Designing a minibinder against an Rrf2 family transcriptional regulator from Chloroflexota

Target, an Rrf2 family transcriptional regulator (possibly one domain of it): MSMQITNQADYALRSMLYIAKYAENQLIPSNIIAEEMQISRIFLSRINSQLVNAGLIRTRRGARGGVMLAKPAADISVYDVVTTIDGPVTLIDCIADPETCPLSPDCPYRSFWEETQSALITRMKAVSLQDLLANTGKVGLGLSSQPVS
Starting binder, a 93-residue helical minibinder: SPSPEQAEKEEIAAKAVEANPFALAEAVNVPENILDLFDFLLDLNQRAKEKGNKLLEALMEEIEDLLDEYGFTEHEDLVEALKEQVEKFKARQ

A model of the two together, with the target as the first chain:
Amino acid sequence: MSMQITNQADYALRSMLYIAKYAENQLIPSNIIAEEMQISRIFLSRINSQLVNAGLIRTRRGARGGVMLAKPAADISVYDVVTTIDGPVTLIDCIADPETCPLSPDCPYRSFWEETQSALITRMKAVSLQDLLANTGKVGLGLSSQPVS
Amino acid sequence: SPSPEQAEKEEIAAKAVEANPFALAEAVNVPENILDLFDFLLDLNQRAKEKGNKLLEALMEEIEDLLDEYGFTEHEDLVEALKEQVEKFKARQ
Repeated sequence: MSMQITNQADYALRSMLYIAKYAENQLIPSNIIAEEMQISRIFLSRINSQLVNAGLIRTRRGARGGVMLAKPAADISVYDVVTTIDGPVTLIDCIADPETCPLSPDCPYRSFWEETQSALITRMKAVSLQDLLANTGKVGLGLSSQPVS
Repeated sequence: SPSPEQAEKEEIAAKAVEANPFALAEAVNVPENILDLFDFLLDLNQRAKEKGNKLLEALMEEIEDLLDEYGFTEHEDLVEALKEQVEKFKARQ
């Protein structure tokens, strides 16, 4: 579990992708999102409070309220969502706190883990919600709204 | 002689006290931190489902109505409304 995102981060990623798909430029009621994710409104509220505080979504109160993206889907990375919920990405304790490693400062694994963690972070930052939504956006790929094949 | 309706009400009240986490005199304090408050409410929601407690289920419905009204914000007004609703329920026990 030390290398696994939490259940909360997993559902935050799913919720953010749904919001990016249907609510980039309009509000969607939060109860619809909770139903789609098959989670309680309370659990979704907990996730959304963190996402609002991080500036990833915004909300409106009232019967016509809901949630929407606070910035373009292209400007929100997987890294942004995961770190909002789970905090910093750390693969092993000795990177974050060298004094926890009995081999520190001469740990032979330190550079390997530092480089591995950096590569993971770079990949997470490189993938936006827009990238995840768009497998095809190019004219000429032949994709249509009708199931022809 | 008690009516069947009165006897049913008395049985429901007794089961509600048994399943009510606020039955102890030194009662669980409602958290003030927003994330702790949501964790507290998640625990209550699970207890309502597991025990079939109709009074606690009614509280959870009231909580969900507040969440729909406020749109899942960290706003201080939402926190105060949620705490007030729980405290009203606690006082009725």

Everything here, the structures as well as the verdicts, comes from a model's predictions; nothing was measured at the bench.

Rrf2 proteins are DNA-binding regulators with a winged helix-turn-helix fold. The site is mostly helical: target residues S30 and N31 lie on one helix, and R41 to N53 form the main surface, with T59, R61 and G62 along one edge. It is rich in arginine and small polar residues, with a greasy patch at I42 and F43. The starting binder covers it with helices 3 and 4 and the loop that follows. Binder L35 and F38 pack around target R46, L42 and L67 cover I42, E64 and D68 form salt bridges with R41, and the loop residues Y70 to E74 reach toward R61, S45, S49 and T59. Each mutant below is compared with the reference, meaning the best design so far.

Mutant 1: L42F, L67F and F72L. This triple mutant is predicted to bind far worse than the starting design, which stays the reference. L42 (helix 3) packs on target I42 and F43, L67 (helix 4) on I42 and S45, and F72 (loop) on S30, R41 and S45. With all three changed, the model no longer places the binder with confidence, so there are no new contacts to read. The swaps exchange large and medium greasy side chains, so a likely problem is fit rather than polarity, though the mutations can't be told apart.

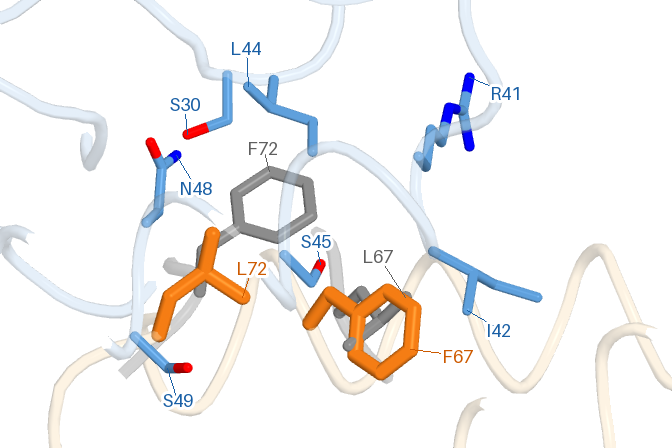
The triple mutant laid onto the earlier design's pose, showing F72L and L67F with old side chains in gray, new ones in orange and target residues including S30, R41, I42 and S45 in blue. Throughout, dashed lines are the polar contacts of just the one model drawn; the text counts only contacts that most of the models share.

Mutant 2: L35Y. The model rates this single mutation far more likely to bind, and it becomes the reference. Position 35 is on helix 3, where leucine packs on target R46 and Q50. Tyrosine keeps both, adds packing on S49 and forms a hydrogen bond to N53. The whole pose also shifts: F38 now reaches S49 and D65 forms a salt bridge with R41, while I63 loses I42 and F72 loses S45. Tyrosine pairs an aromatic ring with a polar hydroxyl, which plausibly suits this mixed surface.

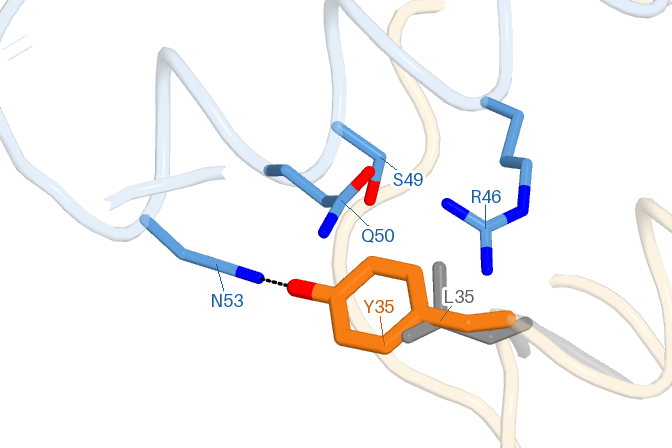
L35Y beside target residues R46, S49, Q50 and N53.

Mutant 3: F38Y, L42M and T73S. Set against the Y35 reference, this combination is predicted to bind far worse and is dropped. F38 packs on target S45, R46 and S49, L42 on I42 and F43, and T73, in the loop, on V52. The changes look mild on paper, but the model finds no pose it trusts. One possible reason is that F38Y puts a hydroxyl on a purely greasy ring, but nothing here separates its effect from the other two.

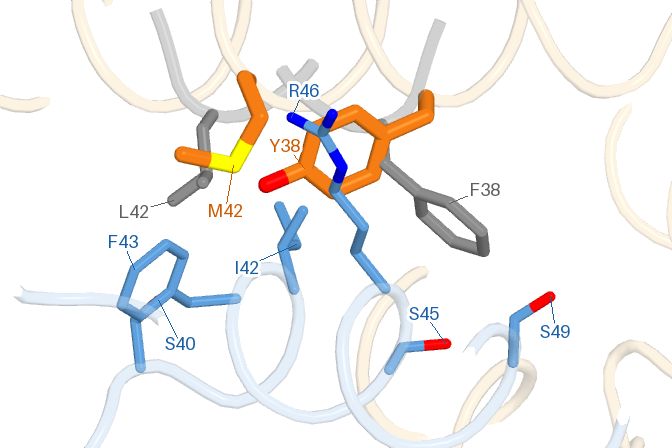
F38Y and L42M near target residues I42, F43, S45, R46 and S49.

Mutant 4: E64Q. The prediction barely moves, and the reference is kept. On helix 4, E64 packs on target R41 and I42 and forms a salt bridge with R41. Glutamine is almost the same size but uncharged, so the packing stays and the salt bridge goes. Binder E61, on the same helix, now forms a salt bridge with R41 instead. That may be why losing the charge at 64 costs so little.

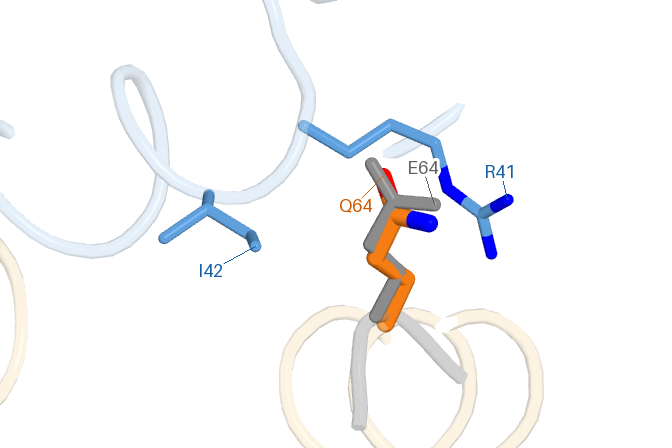
E64Q next to target residues R41 and I42.

Mutant 5: T73Y. By the model's reckoning this one is much less likely to bind, so Y35 without the change remains the reference. Threonine 73 packs on target V52; tyrosine leaves V52 and packs on T59. F72 gains packing on S45 and N48, but Y35 loses its hydrogen bond to N53, F38 loses S49 and D39 no longer packs on R46. Tyrosine is much larger than threonine, and the likeliest reading is that its bulk disturbs neighboring contacts.

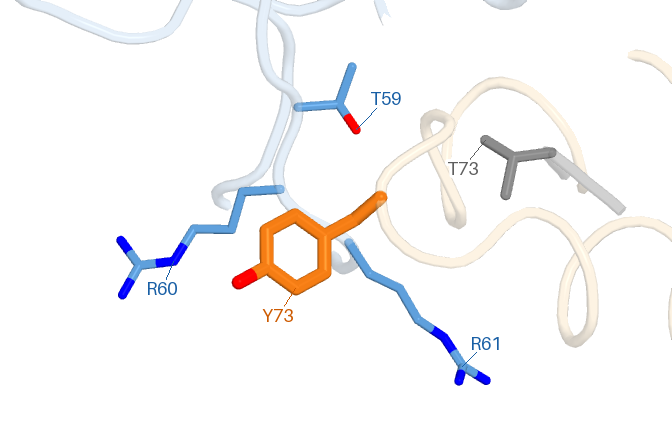
T73Y, with the old binder laid onto the new pose, near target residues T59, R60 and R61.

Mutant 6: D65W. Another steep predicted drop, and the reference does not change. In the reference, D65 on helix 4 forms a salt bridge with target R41. Tryptophan carries no charge, and here it makes almost no contact with that arginine. Swapping an acid for a large neutral ring next to a positive residue probably gives up attraction without gaining packing in return.

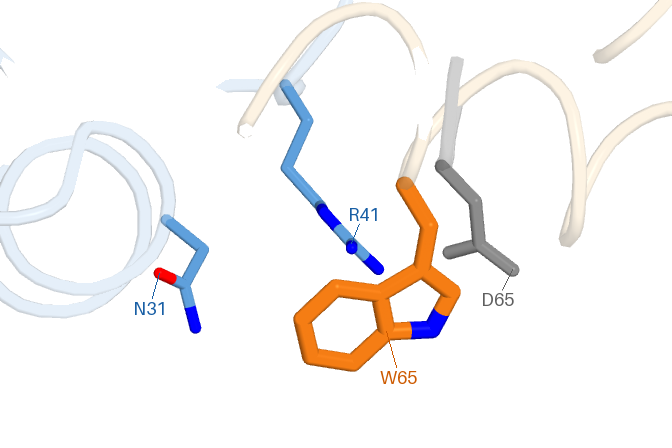
D65W near target residues N31 and R41.

Mutant 7: Y35S, Y70E and T73N. Together these are predicted to bind far worse, and the reference stands. Y35 packs on target R46, S49 and Q50 and hydrogen-bonds to N53, Y70 (loop) packs on R61, and T73 packs on V52. No trustworthy pose comes back, so the new contacts are unknown. Serine is far smaller than tyrosine and would fill much less of the surface around R46, a plausible contributor, but the blame can't be divided among the three.

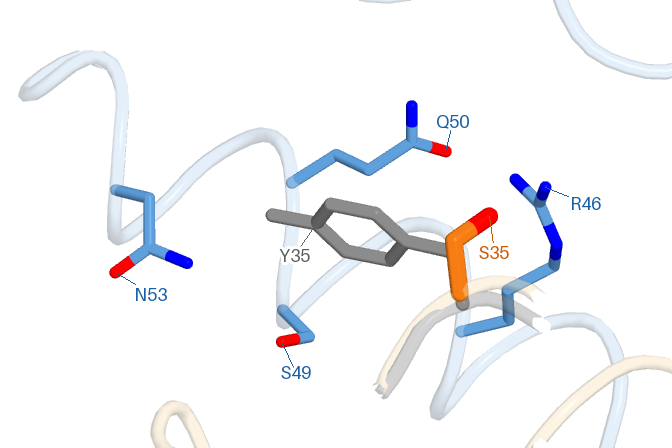
Y35S from the triple mutant, laid onto the earlier design's pose, near target residues R46, S49, Q50 and N53.

Mutant 8: Y35R. This single mutation is also judged far less likely to bind, and Y35 is retained. The tyrosine's packing on target R46, S49 and Q50 and its hydrogen bond to N53 have no confident replacement in the model. Arginine is long enough to reach, but it sets a positive charge beside R46, and repulsion between like charges is a reasonable explanation.

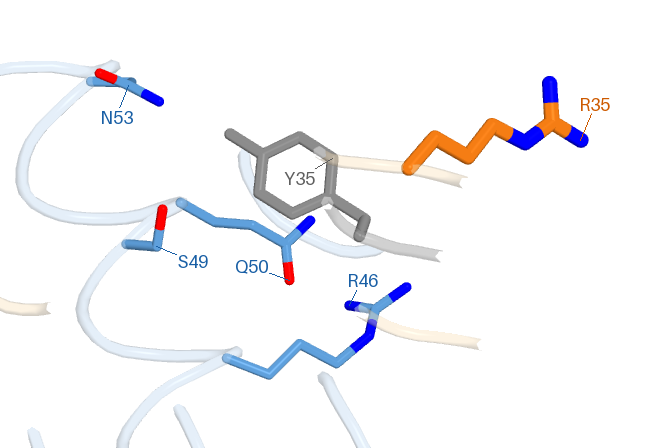
Y35R laid onto the earlier design's pose, near target residues R46, S49, Q50 and N53.

Mutant 9: F38T, E64A and L67F. The model expects much weaker binding, and the reference carries on unchanged. T38 keeps R46, with a hydrogen bond as well as packing, but loses S45 and S49. A64 still packs on R41 but loses I42 and the salt bridge, and F67 keeps S45 but loses I42. Elsewhere, E61 gains a salt bridge with R41, I63 packs on I42 and D68 hydrogen-bonds to S30, while Y35 loses S49, D39 loses its packing on R46 and L41 loses I42. Less greasy surface at 38 and 64 may be part of the cause, but the mutations remain entangled.

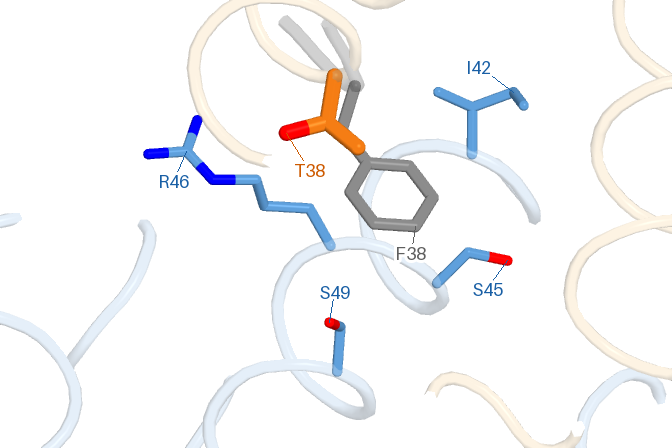
F38T near target residues I42, S45, R46 and S49.

Mutant 10: L67N. A far worse prediction follows from this one change, and leucine stays. L67 sits on helix 4, packed on target I42 and S45. With asparagine the model gives no reliable pose. Asparagine is polar, and a polar group is a poor match for the greasy side chain of I42, which probably accounts for the loss.

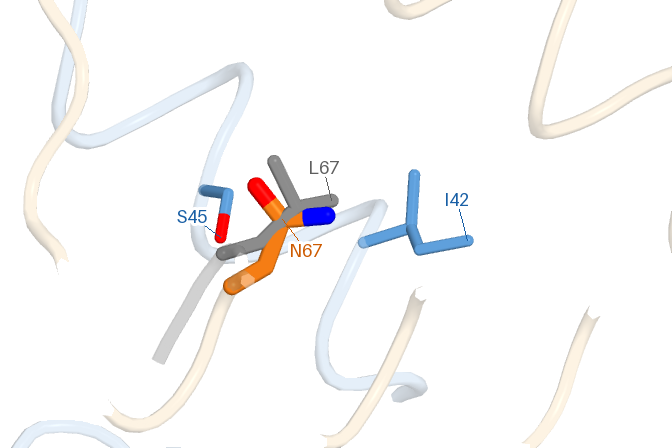
L67N beside target residues I42 and S45.

Mutant 11: L67M. Methionine at the same position is predicted to bind worse, though the fall is not as steep as with asparagine, and the reference is kept. M67 still packs on target S45 but no longer on I42, even as E61 gains a salt bridge with R41. Methionine is greasy too, so polarity isn't the issue; its longer, more flexible chain may simply fit I42 less well.

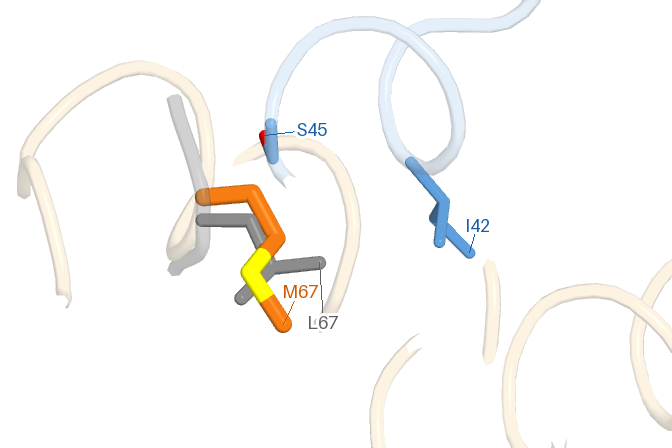
L67M beside target residues I42 and S45.

Mutant 12: I34R, E69R and Y70M. This set is predicted to do far worse, so none of it is carried forward. R34 gains a hydrogen bond to target S49, which I34 hardly touches, and position 69 keeps its backbone-to-backbone hydrogen bond with G62. M70 trades packing on R61 for a hydrogen bond from its backbone. The pose shifts, however: F38 loses S49, F72 loses a backbone hydrogen bond to S49, and T73 loses V52. Two added positive charges on an arginine-rich site are a likely handicap, though the trial can't isolate them.

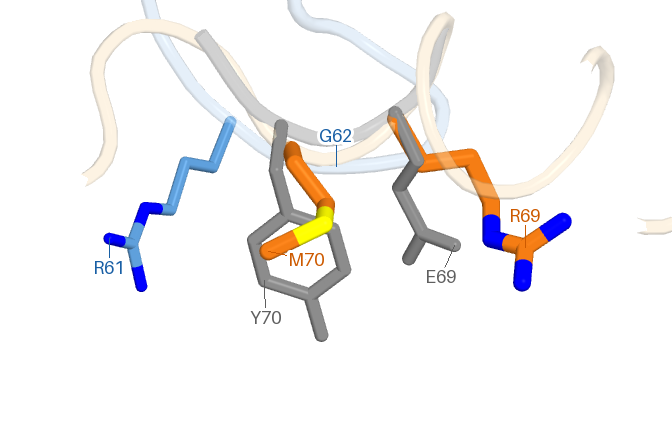
E69R and Y70M near target residues R61 and G62.

Mutant 13: E69Y. On its own, this mutation makes binding much less likely in the model, and E69 remains. E69, near the end of helix 4, meets target G62 through a hydrogen bond between the two backbones. That bond doesn't depend directly on the glutamate side chain, yet the model has no confident pose for the tyrosine version. The contacts don't explain why.

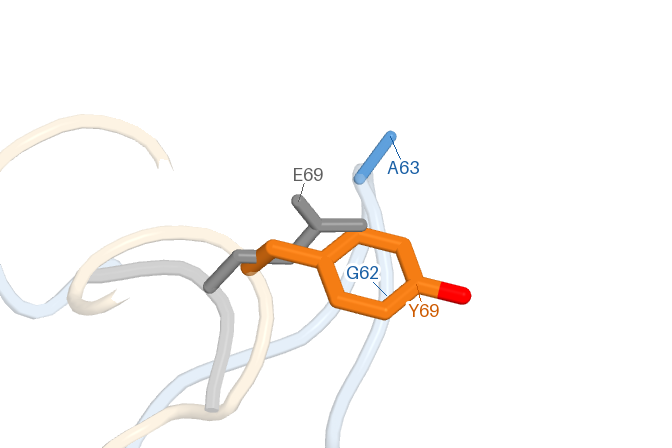
E69Y near target residues G62 and A63.

Mutant 14: Y35L, E64Q and Y70E. The trio is predicted to bind better and becomes the new reference. L35 keeps R46 and Q50 but gives up S49 and the hydrogen bond to N53. Q64 still packs on R41 and I42 without its salt bridge, while E61 gains one with R41. E70 still packs on R61, and a negative side chain there plausibly suits the positive arginine. The gain belongs to the combination, since no single change is isolated here.

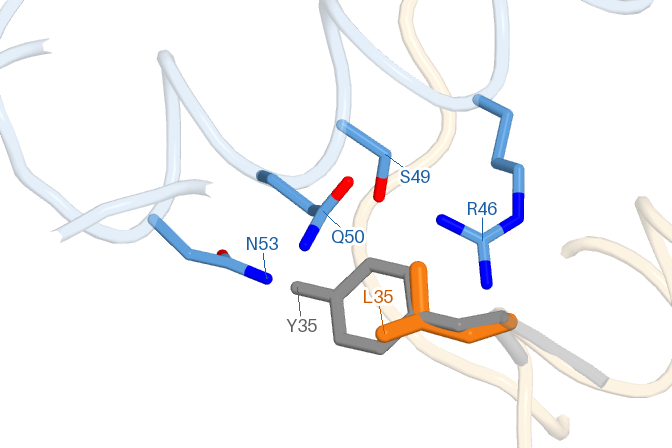
Y35L near target residues R46, S49, Q50 and N53.

Mutant 15: G71T. This single loop mutation improves the prediction again, and T71 joins the reference. Glycine 71 has no side chain and only grazes target T59. Threonine packs on both N48 and T59. The modest side chain probably fills space that glycine leaves open, without the bulk of a large ring.

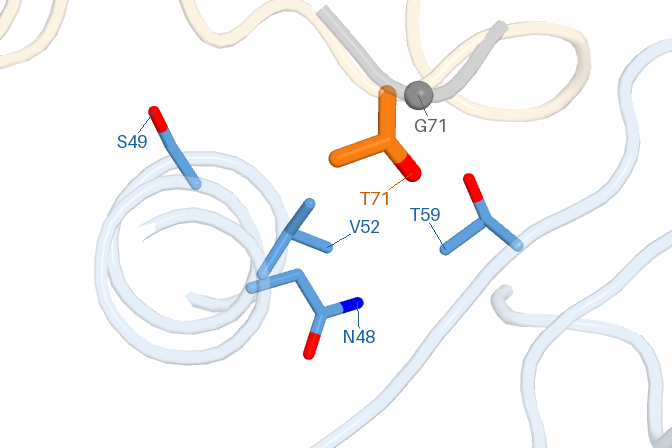
G71T near target residues N48, S49, V52 and T59.

Mutant 16: E69W. The model sees essentially no difference, so E69 stays in the reference. Tryptophan keeps the backbone hydrogen bond with target G62 and adds packing on R61 and G62. Those extra contacts bring no predicted gain, and the contacts alone don't show what offsets them.

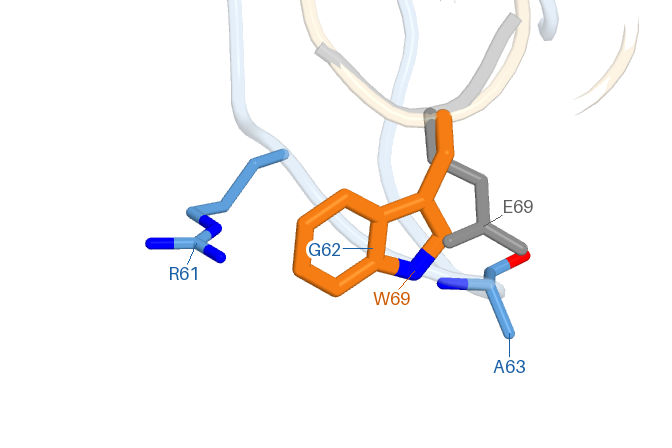
E69W near target residues R61, G62 and A63.

Mutant 17: L35N, L42A and K88E. The combination is predicted to bind worse, and the reference is unchanged. N35 still packs on target R46 but loses Q50, and A42 keeps I42 but loses F43. Position 88, on helix 5, has no steady contact with the target before or after. Smaller or more polar side chains on helix 3 probably cover the site less well, though the share of each mutation is unknown.

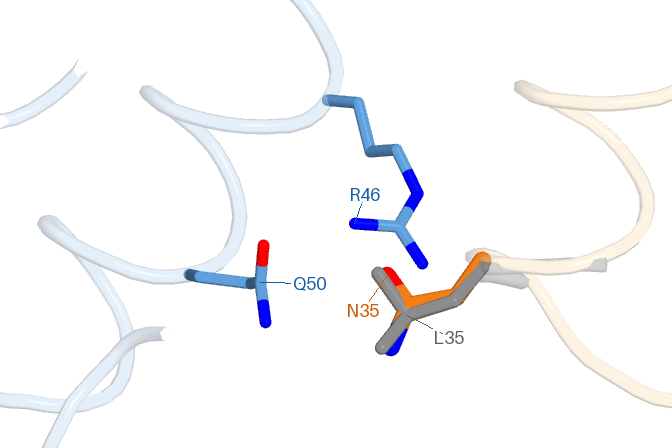
L35N near target residues R46 and Q50.

The best design overall is the reference reached with G71T, predicted to bind far better than the starting binder. It differs from the start by E64Q, Y70E and G71T, with leucine back at position 35.

Final binder: SPSPEQAEKEEIAAKAVEANPFALAEAVNVPENILDLFDFLLDLNQRAKEKGNKLLEALMEEIQDLLDEETFTEHEDLVEALKEQVEKFKARQ

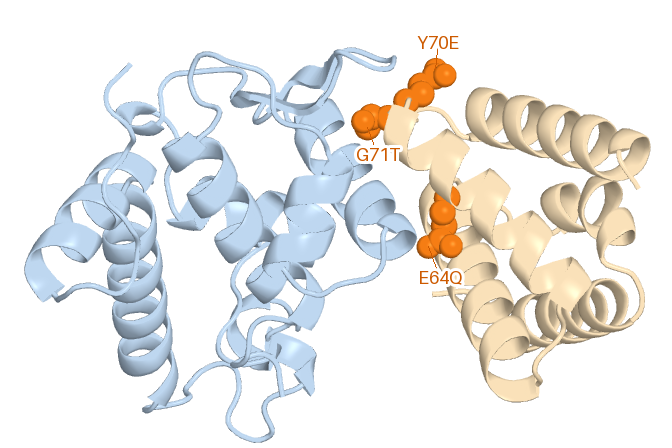
The whole final complex, with the target in pale blue, the binder in pale orange and the side chains that differ from the start as orange spheres.

What does this target want from a binder? The predictions favor a greasy core set among acids. Leucine at 67, against target I42 and S45, is the best supported choice: asparagine and methionine each do worse alone. F38 over R46 and L42 over I42 and F43 also look worth keeping, although their replacements were tried only in combinations. Position 35 accepts leucine or tyrosine, depending on the rest of the design, but arginine beside R46 is predicted to be costly.

Around R41, the model favors acids on helix 4. E61, D65 and D68 all form salt bridges with it in the final design, and position 64 can be a neutral glutamine. Replacing D65 with tryptophan is strongly disfavored. At 70, glutamate forms a salt bridge with R61 in the final design, but it appears in both a better and a far worse combination, so its own value is uncertain.

In the loop, small side chains look best: threonine at 71 against N48 and T59, and threonine at 73 near V52 and N53, where tyrosine is predicted to do badly. Position 69 is harder to call, since tryptophan is neutral and tyrosine is not. Above all, the predictions advise against polar side chains facing I42, positive charge beside R46, and bulky rings at 65 or 73.